# Substitutions in a minibinder against a DUF4325 domain-containing protein

The binder covers a surface of loops and adjoining helices on a DUF4325 domain-containing protein from Eubacteriales. The site combines exposed backbone, basic side chains and hydrophobic patches. All structures and outcomes here are computed predictions, with no experimental support.

Target sequence: MENRIELSFKNTISRLAGNSFGKDIYEKQAKDKIDFNGINIIVIPDTIEDIAISFVQGFISEILEKCDLNSFSEHFKIEGNKKVVEKFKKSIYF

Starting binder sequence: NELLEIIKKAFDSLFDFEDELAAYYKAQGGTKEDMFGGTSELEKAFSAVFKAEDFLISLYEEIEDQ

The two are predicted to dock like this:
Amino acid sequence: MENRIELSFKNTISRLAGNSFGKDIYEKQAKDKIDFNGINIIVIPDTIEDIAISFVQGFISEILEKCDLNSFSEHFKIEGNKKVVEKFKKSIYF
Amino acid sequence: NELLEIIKKAFDSLFDFEDELAAYYKAQGGTKEDMFGGTSELEKAFSAVFKAEDFLISLYEEIEDQ
């Protein structure tokens, strides 16, 4: 069963940056919605034009405490514009 | 808002530097834990970029909320 987790940001934010900001978004918007027995789709709104390694690492830090990188790819998918999706994935597996 | 646009441009530059620095450090055999907390000059540069980003996103949010 697929579980959609739609991230929400203020209308003017177009760049996701900051390790602490990434952790905060995870804590407030994703943590309670994740099902580690299913597939979780992280939906990044199209208003986000770019994303930093710092944000991604902050966002996934607690997830990686519960699963390794192989398990991550089995339970998590990223949706958003092409650039953001590519950078998110690159920032996980670099 | 001019200040918000200046901060966006700073993010674009920092993201480019961050990406290049991470790629260079990985090619040298570093791990991502080393990149976030190491003591070498290269690791210090990466840590400084992360600190700048944390500061700038907080500043961006403060200005936007006014």
């Amino acid at each position: 069963m697929e579980n959609r987790i739609e991230l929400s940001f203020k209308n003017t934010i177009s760049r996701l940056a900051g390790n602490s900001f990434g952790k905060d978004i995870y804590e407030k918007q994703a943590k309670d919605k994740i099902d580690f027995n299913g597939i979780n789709i992280i939906v990044i709104p199209d208003t986000i034009e770019d994303i930093a390694i710092s944000f991604v690492q902050g966002f996934i830090s607690e997830i990686l405490e519960k699963c390794d990188l192989n398990s991550f790819s089995e339970h998590f998918k990223i949706e958003g514009n092409k650039k953001v999706v590519e950078k998110f994935k690159k920032s996980i597996y670099f | 808002n001019e200040l918000l646009e200046i901060i966006k441009k700073a993010f674009d530059s920092l993201f480019d530097f961050e990406d290049e620095l991470a790629a260079y450090y990985k090619a040298q055999g570093g791990t991502k834990e080393d990149m976030f907390g190491g003591t070498s000059e290269l690791e210090k540069a990466f840590s400084a970029v992360f600190k700048a980003e944390d500061f700038l996103i907080s500043l961006y949010e403060e200005i936007e909320d006014q």

The starting binder has 66 residues in three helices. Helix 1 lies across target Arg15, Ala17 and residues 50–53, helix 2 meets target Ile53, Gln57 and Phe94, and helix 3 runs past target residues 17–21 toward Thr12 and Lys10. Each round makes its substitutions in the best binder design so far.

## Round 1: K8W, E18I and D54Q

Relative to the starting design, K8W, E18I and D54Q together are predicted to disfavor complex formation. The variant has no reliable pose. Isoleucine cannot reproduce the hydrogen bond from binder Glu18 to the target Ile53 backbone, and glutamine may be too long where binder Asp54 bonds to the backbone of target Asn19 and Ser20. The starting design is retained.

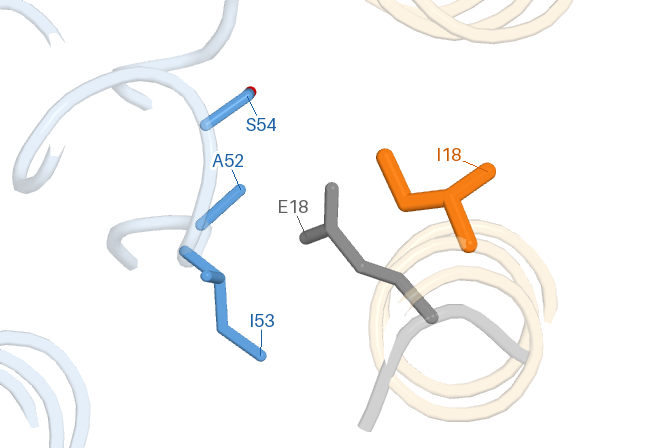
E18I near target Ala52, Ile53 and Ser54, with the old side chain gray, the new one orange and target residues blue. Dashes in these pictures mark polar contacts in a single prediction; only those that persist from model to model count as bonds in the text.

## Round 2: E61I

For predicted binding, E61I is beneficial. Binder Glu61, on helix 3, only grazes target Lys10 and Phe21, whereas Ile61 rests against the Phe21 ring. Binder Ile57 also gains contact with target Ala17. A hydrocarbon side chain probably suits this aromatic patch better than a carboxylate, which is costly to remove from water. E61I is carried forward.

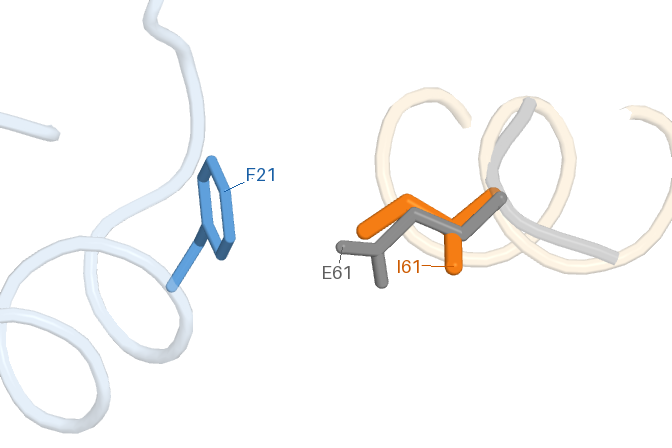
E61I beside target Phe21.

## Round 3: K8L, D12Y and F15V

K8L, D12Y and F15V, when placed in the best design so far, unfavorably shift predicted binding. Binder Tyr12 forms hydrogen bonds to target Thr12, Ser14 and Arg15 but gives up the Asp12 salt bridge to Arg15, which pairs with binder Asp16 instead. Binder position 8 loses contact with that arginine, while Val15 retains it alone of the phenylalanine's partners. The lost packing may outweigh the new bonds.

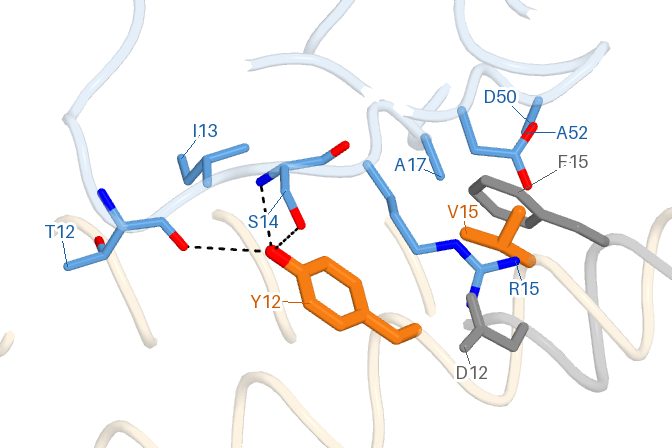
F15V and D12Y with target Thr12, Ser14, Arg15, Ala17 and Asp50.

## Round 4: E18Y and E53N

Relative to the best design so far, E18Y with E53N is predicted to strongly disfavor complex formation. No dependable binding mode emerges. Binder Glu18 and Glu53 ordinarily hydrogen-bond to the target Ile53 backbone and target Ser54, respectively. A bulky tyrosine and a shorter, neutral asparagine probably cannot match that geometry.

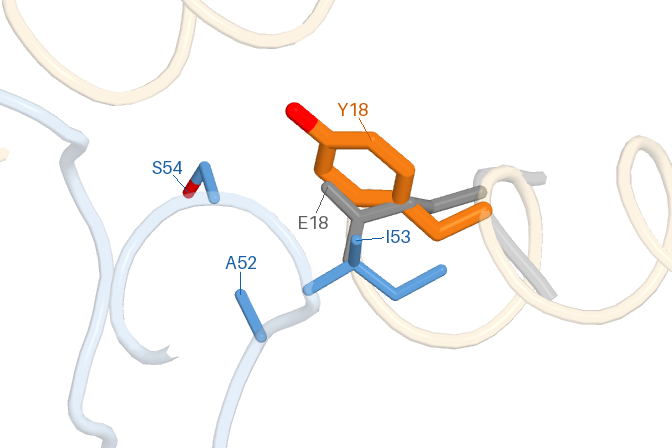
E18Y overlaid on the earlier pose, near target Ala52, Ile53 and Ser54.

## Round 5: F15V

For modelled binding, F15V alone is detrimental. Binder Phe15 spans target Arg15, Ala17, Asp50, Ile51 and Ala52, but the smaller valine reaches only Arg15. Binder Asp16 gains a salt bridge to that arginine and binder Glu18 a hydrogen bond to target Ser54, apparently too little to replace a ring that bridges two target loops.

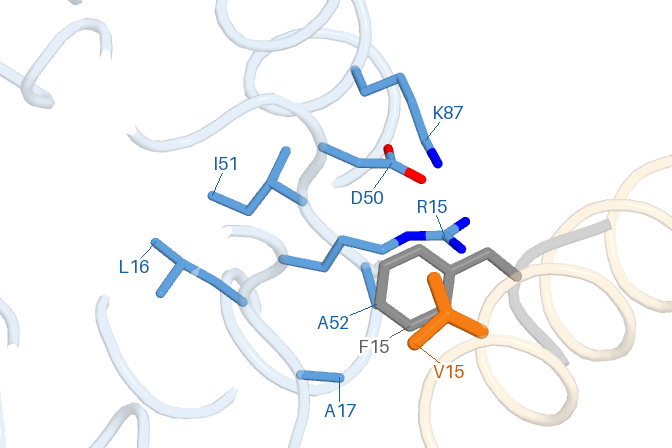
F15V among target Arg15, Ala17, Asp50, Ile51 and Ala52.

## Round 6: K8L, F15I and D54S

Introducing K8L, F15I and D54S shifts predicted binding sharply for the worse. The substitutions affect both helix 1, where binder Lys8 and Phe15 lean on target Arg15, and helix 3, where binder Asp54 bonds to target Asn19 and Ser20. The variant's placement is uncertain, so the loss cannot be assigned to any one change.

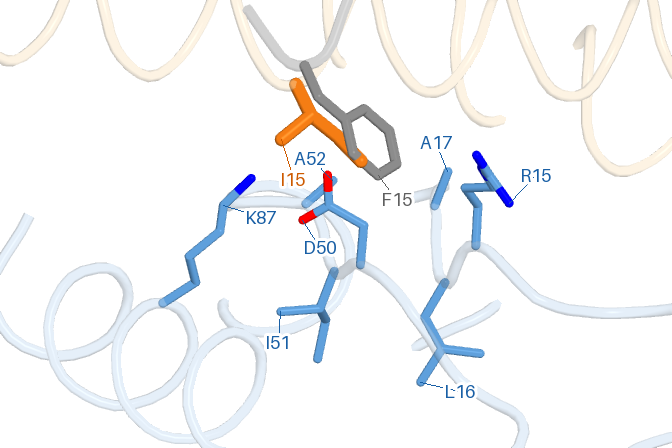
F15I overlaid on the earlier pose, near target Arg15, Ala17 and Asp50.

## Round 7: F15D, E18V and I57V

Compared with the best design so far, F15D, E18V and I57V are expected to greatly hinder complex formation. No reliable pose is obtained. Binder Asp15 would put a negative charge near target Asp50, Val18 cannot accept the hydrogen bond from the target backbone, and Val57 would offer less surface to target Ala17 and Phe21. Any of these could contribute.

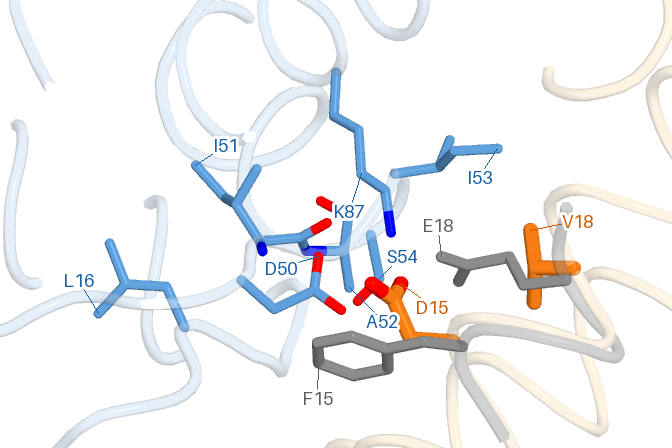
F15D and E18V overlaid on the earlier pose, near target Asp50, Ala52, Ile53 and Ser54.

## Round 8: A22L and Y60P

For computed binding, A22L with Y60P is detrimental. The binder adopts a different pose. Its Leu22 reaches target Ile53 as well as Phe94, but its Pro60 keeps none of the tyrosine's contacts with target Thr12 and Ile13. Proline also lacks a backbone amide hydrogen and may distort helix 3.

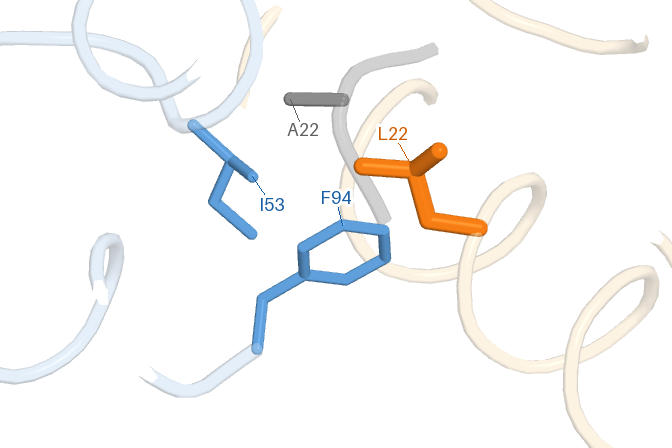
A22L near target Ile53 and Phe94, with the old binder overlaid on the new pose.

## Round 9: D12L and E53N

D12L and E53N, when added to the best design so far, weaken predicted binding. The complex is poorly defined. Leucine cannot form the salt bridge between binder Asp12 and target Arg15, and binder Asn53 may fall short of target Ser54. Losing either polar link could explain the decline.

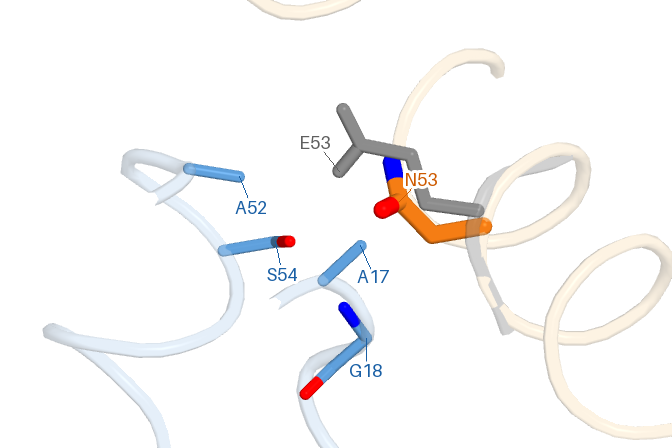
E53N overlaid on the earlier pose, near target Ala17, Gly18 and Ser54.

## Round 10: E18V and E64D

Relative to the best design so far, E18V with E64D is modelled as strongly disfavoring complex formation. The binder cannot be placed with confidence. Valine again removes the hydrogen bond to the target Ile53 backbone. Binder Asp64 keeps its charge but, one methylene shorter, may not reach target Thr12 as Glu64 does.

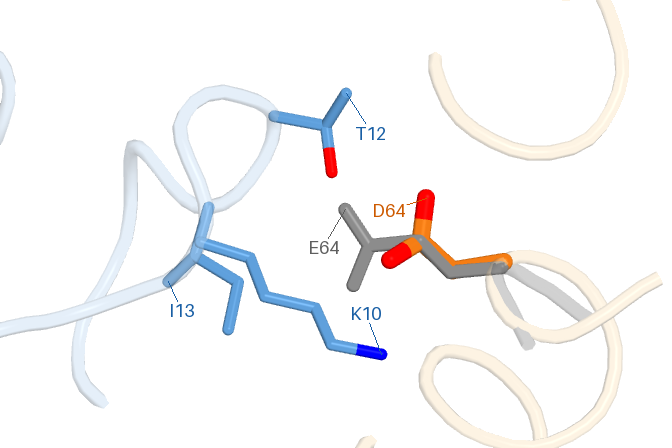
E64D overlaid on the earlier pose, near target Lys10, Thr12 and Ile13.

## Round 11: F15V, I61E and I63V

For predicted binding, the combination of F15V, I61E and I63V is highly detrimental. No trustworthy pose results. F15V is unfavorable alone in this background, and I61E returns a carboxylate to the position facing target Phe21, so their costs plausibly accumulate. Binder Ile63 has no persistent target contact to lose.

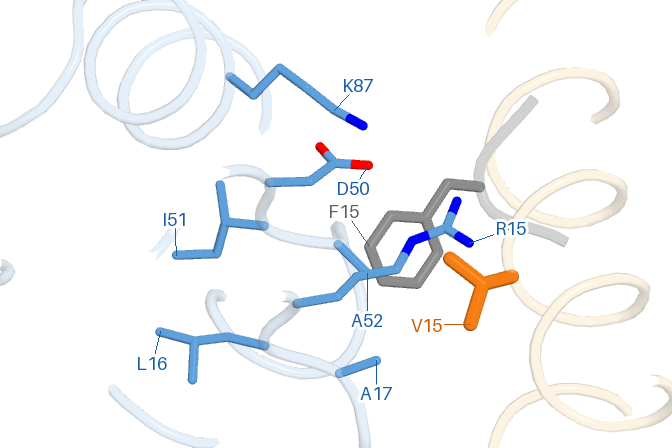
F15V with target Arg15, Leu16, Ala17, Asp50 and Ala52.

## Round 12: F15M, D19E and D65K

Placing F15M, D19E and D65K in the best design so far shifts computed binding very unfavorably. The binding mode is unresolved. D65K turns the salt-bridge partner of target Lys10 into a like charge. Binder Met15 replaces a rigid ring with a flexible chain, and the longer binder Glu19 may pair less well with target Lys87.

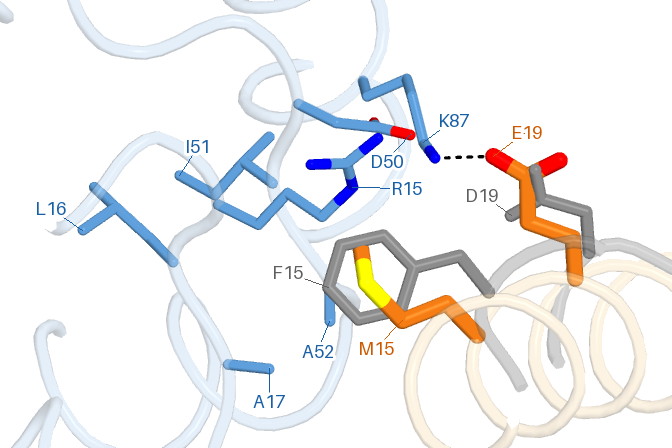
F15M and D19E with target Arg15, Ala17, Asp50 and Lys87.

## Round 13: F11Y, F15V and T31L

Relative to the best design so far, F11Y, F15V and T31L together are predicted to favor complex formation. Binder Tyr11 keeps the ring's packing against target Arg15 and Ala17 and adds hydrogen bonds to their backbone. Binder Val15 touches only Arg15, whose salt bridge passes from binder Asp12 to Asp16. Leu31, in a binder loop, makes no lasting target contact.

Because F15V alone is unfavorable, its companions evidently compensate. The tyrosine hydroxyl is the likelier cause, although no variant isolates it. All three substitutions are carried forward.

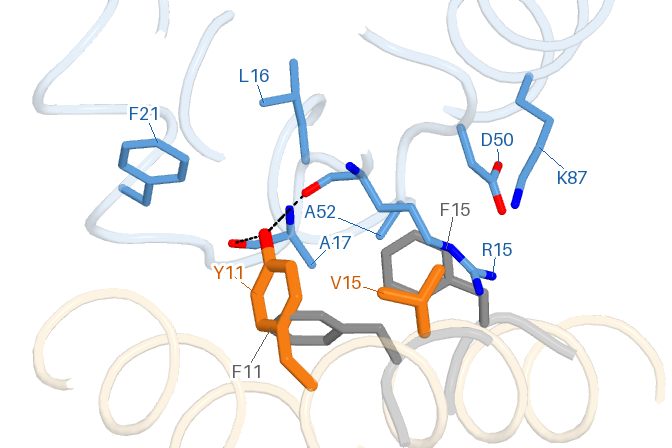
F15V and F11Y with target Arg15, Leu16, Ala17 and Phe21.

## Round 14: F17L and D54S

For predicted binding, F17L with D54S is highly beneficial. Binder Ser54 preserves the aspartate's hydrogen bonds to the backbone of target Asn19, Ser20 and Phe21 and to the Ser20 side chain. Binder position 17 has no stable target contact before or after. Binder Asp12 regains its salt bridge to target Arg15 and Val15 reaches target Ala17, while binder Tyr25 and Phe46 leave target Phe94.

These contacts do not readily explain so large a gain. Serine may be cheaper to bury than aspartate, or Leu17 may adjust the binder's own packing. D54S also appears in the much poorer variant of round 6, so it does not ensure improvement. Both substitutions are carried forward.

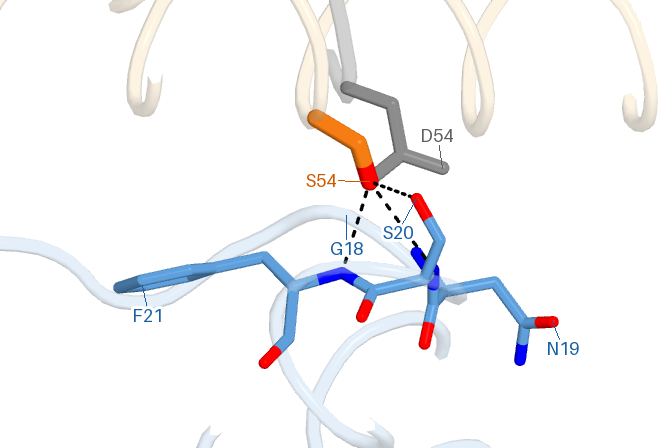
D54S beside target Gly18, Asn19, Ser20 and Phe21.

## Round 15: D16N, E18K and K26R

D16N, E18K and K26R, when placed in the best design so far, greatly weaken predicted binding. The pose becomes uncertain. Binder Glu18 accepts backbone hydrogen bonds from target Ile53 and Ser54 at the start of a helix, where a positive lysine is probably unwelcome. D16N removes a salt bridge to target Arg15, and K26R alters a side chain that bonds to target Phe94.

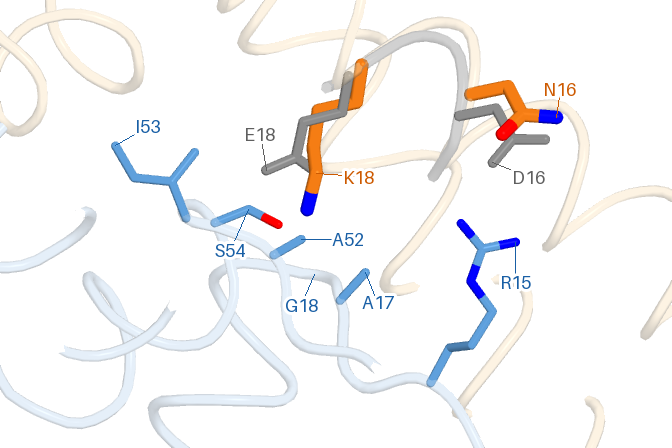
E18K and D16N overlaid on the earlier pose, near target Arg15, Ile53 and Ser54.

## Round 16: L31I, F36L and E53K

Against the best design so far, L31I, F36L and E53K are predicted to strongly disfavor complex formation. No convincing arrangement is found. Leucine would likely cover less of target Asn19, Ile53, Ser54 and Gln57 than binder Phe36 does. Lysine cannot accept hydrogen bonds from target Gly18 and Ser54 as binder Glu53 can. Binder Leu31 only brushes target Phe94, so its replacement may matter less.

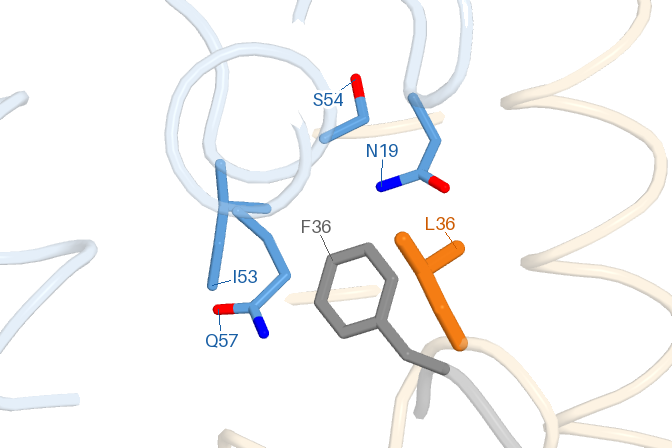
F36L overlaid on the earlier pose, near target Asn19, Ile53, Ser54 and Gln57.

## Round 17: A22L and S54D

For modelled binding, A22L with S54D is highly detrimental. The variant lacks a reliable pose. S54D restores a charge against target residues 19–21, and leucine may crowd the space where binder Ala22 lightly meets target Ile53 and Phe94. The result fits a preference for serine at binder position 54, but A22L also accompanies the decline in round 8.

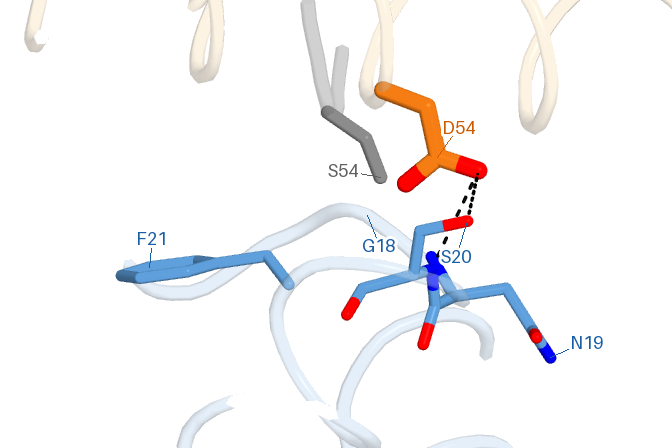
S54D beside target Gly18, Asn19, Ser20 and Phe21.

## Final design and predicted preferences of the target

The best design overall comes from round 14 and carries F11Y, F15V, F17L, T31L, D54S and E61I. Its interface is confidently modelled, and its predicted binding is far better than that of the start.

Final binder sequence: NELLEIIKKAYDSLVDLEDELAAYYKAQGGLKEDMFGGTSELEKAFSAVFKAESFLISLYIEIEDQ

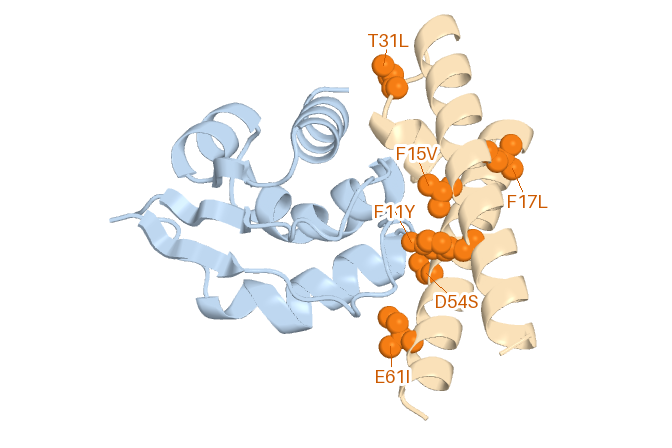
The final complex, with the target pale blue, the binder pale orange and side chains that differ from the start as orange spheres.

The predictions favor a binder that satisfies the target's exposed backbone: Tyr11 at target Arg15 and Ala17, Glu18 at target Ile53 and Ser54, Glu53 at target Gly18, and a small polar Ser54 at target residues 19–21. The favored design also sets acids against the target's basic residues, with binder Asp12 and Asp16 at Arg15, Asp19 at Lys87, and Asp65 at Lys10. Hydrophobic binder residues complete the interface: Ile57 and Ile61 on target Phe21, Met35 and Phe36 around target Ile53, and Tyr60 on target Thr12.

Only binder positions 15 and 61 are tested singly, so the other preferences are inferred. Position 61 favors isoleucine over glutamate. Position 15 favors phenylalanine over valine, although valine is accommodated alongside Tyr11 and Leu31. The predictions argue most consistently against replacing binder Glu18 or Glu53, since every such variant loses a reliable pose. They also suggest avoiding proline in helix 3, added bulk at binder position 22, and like charges opposite target Lys10 or, from binder position 15, Asp50.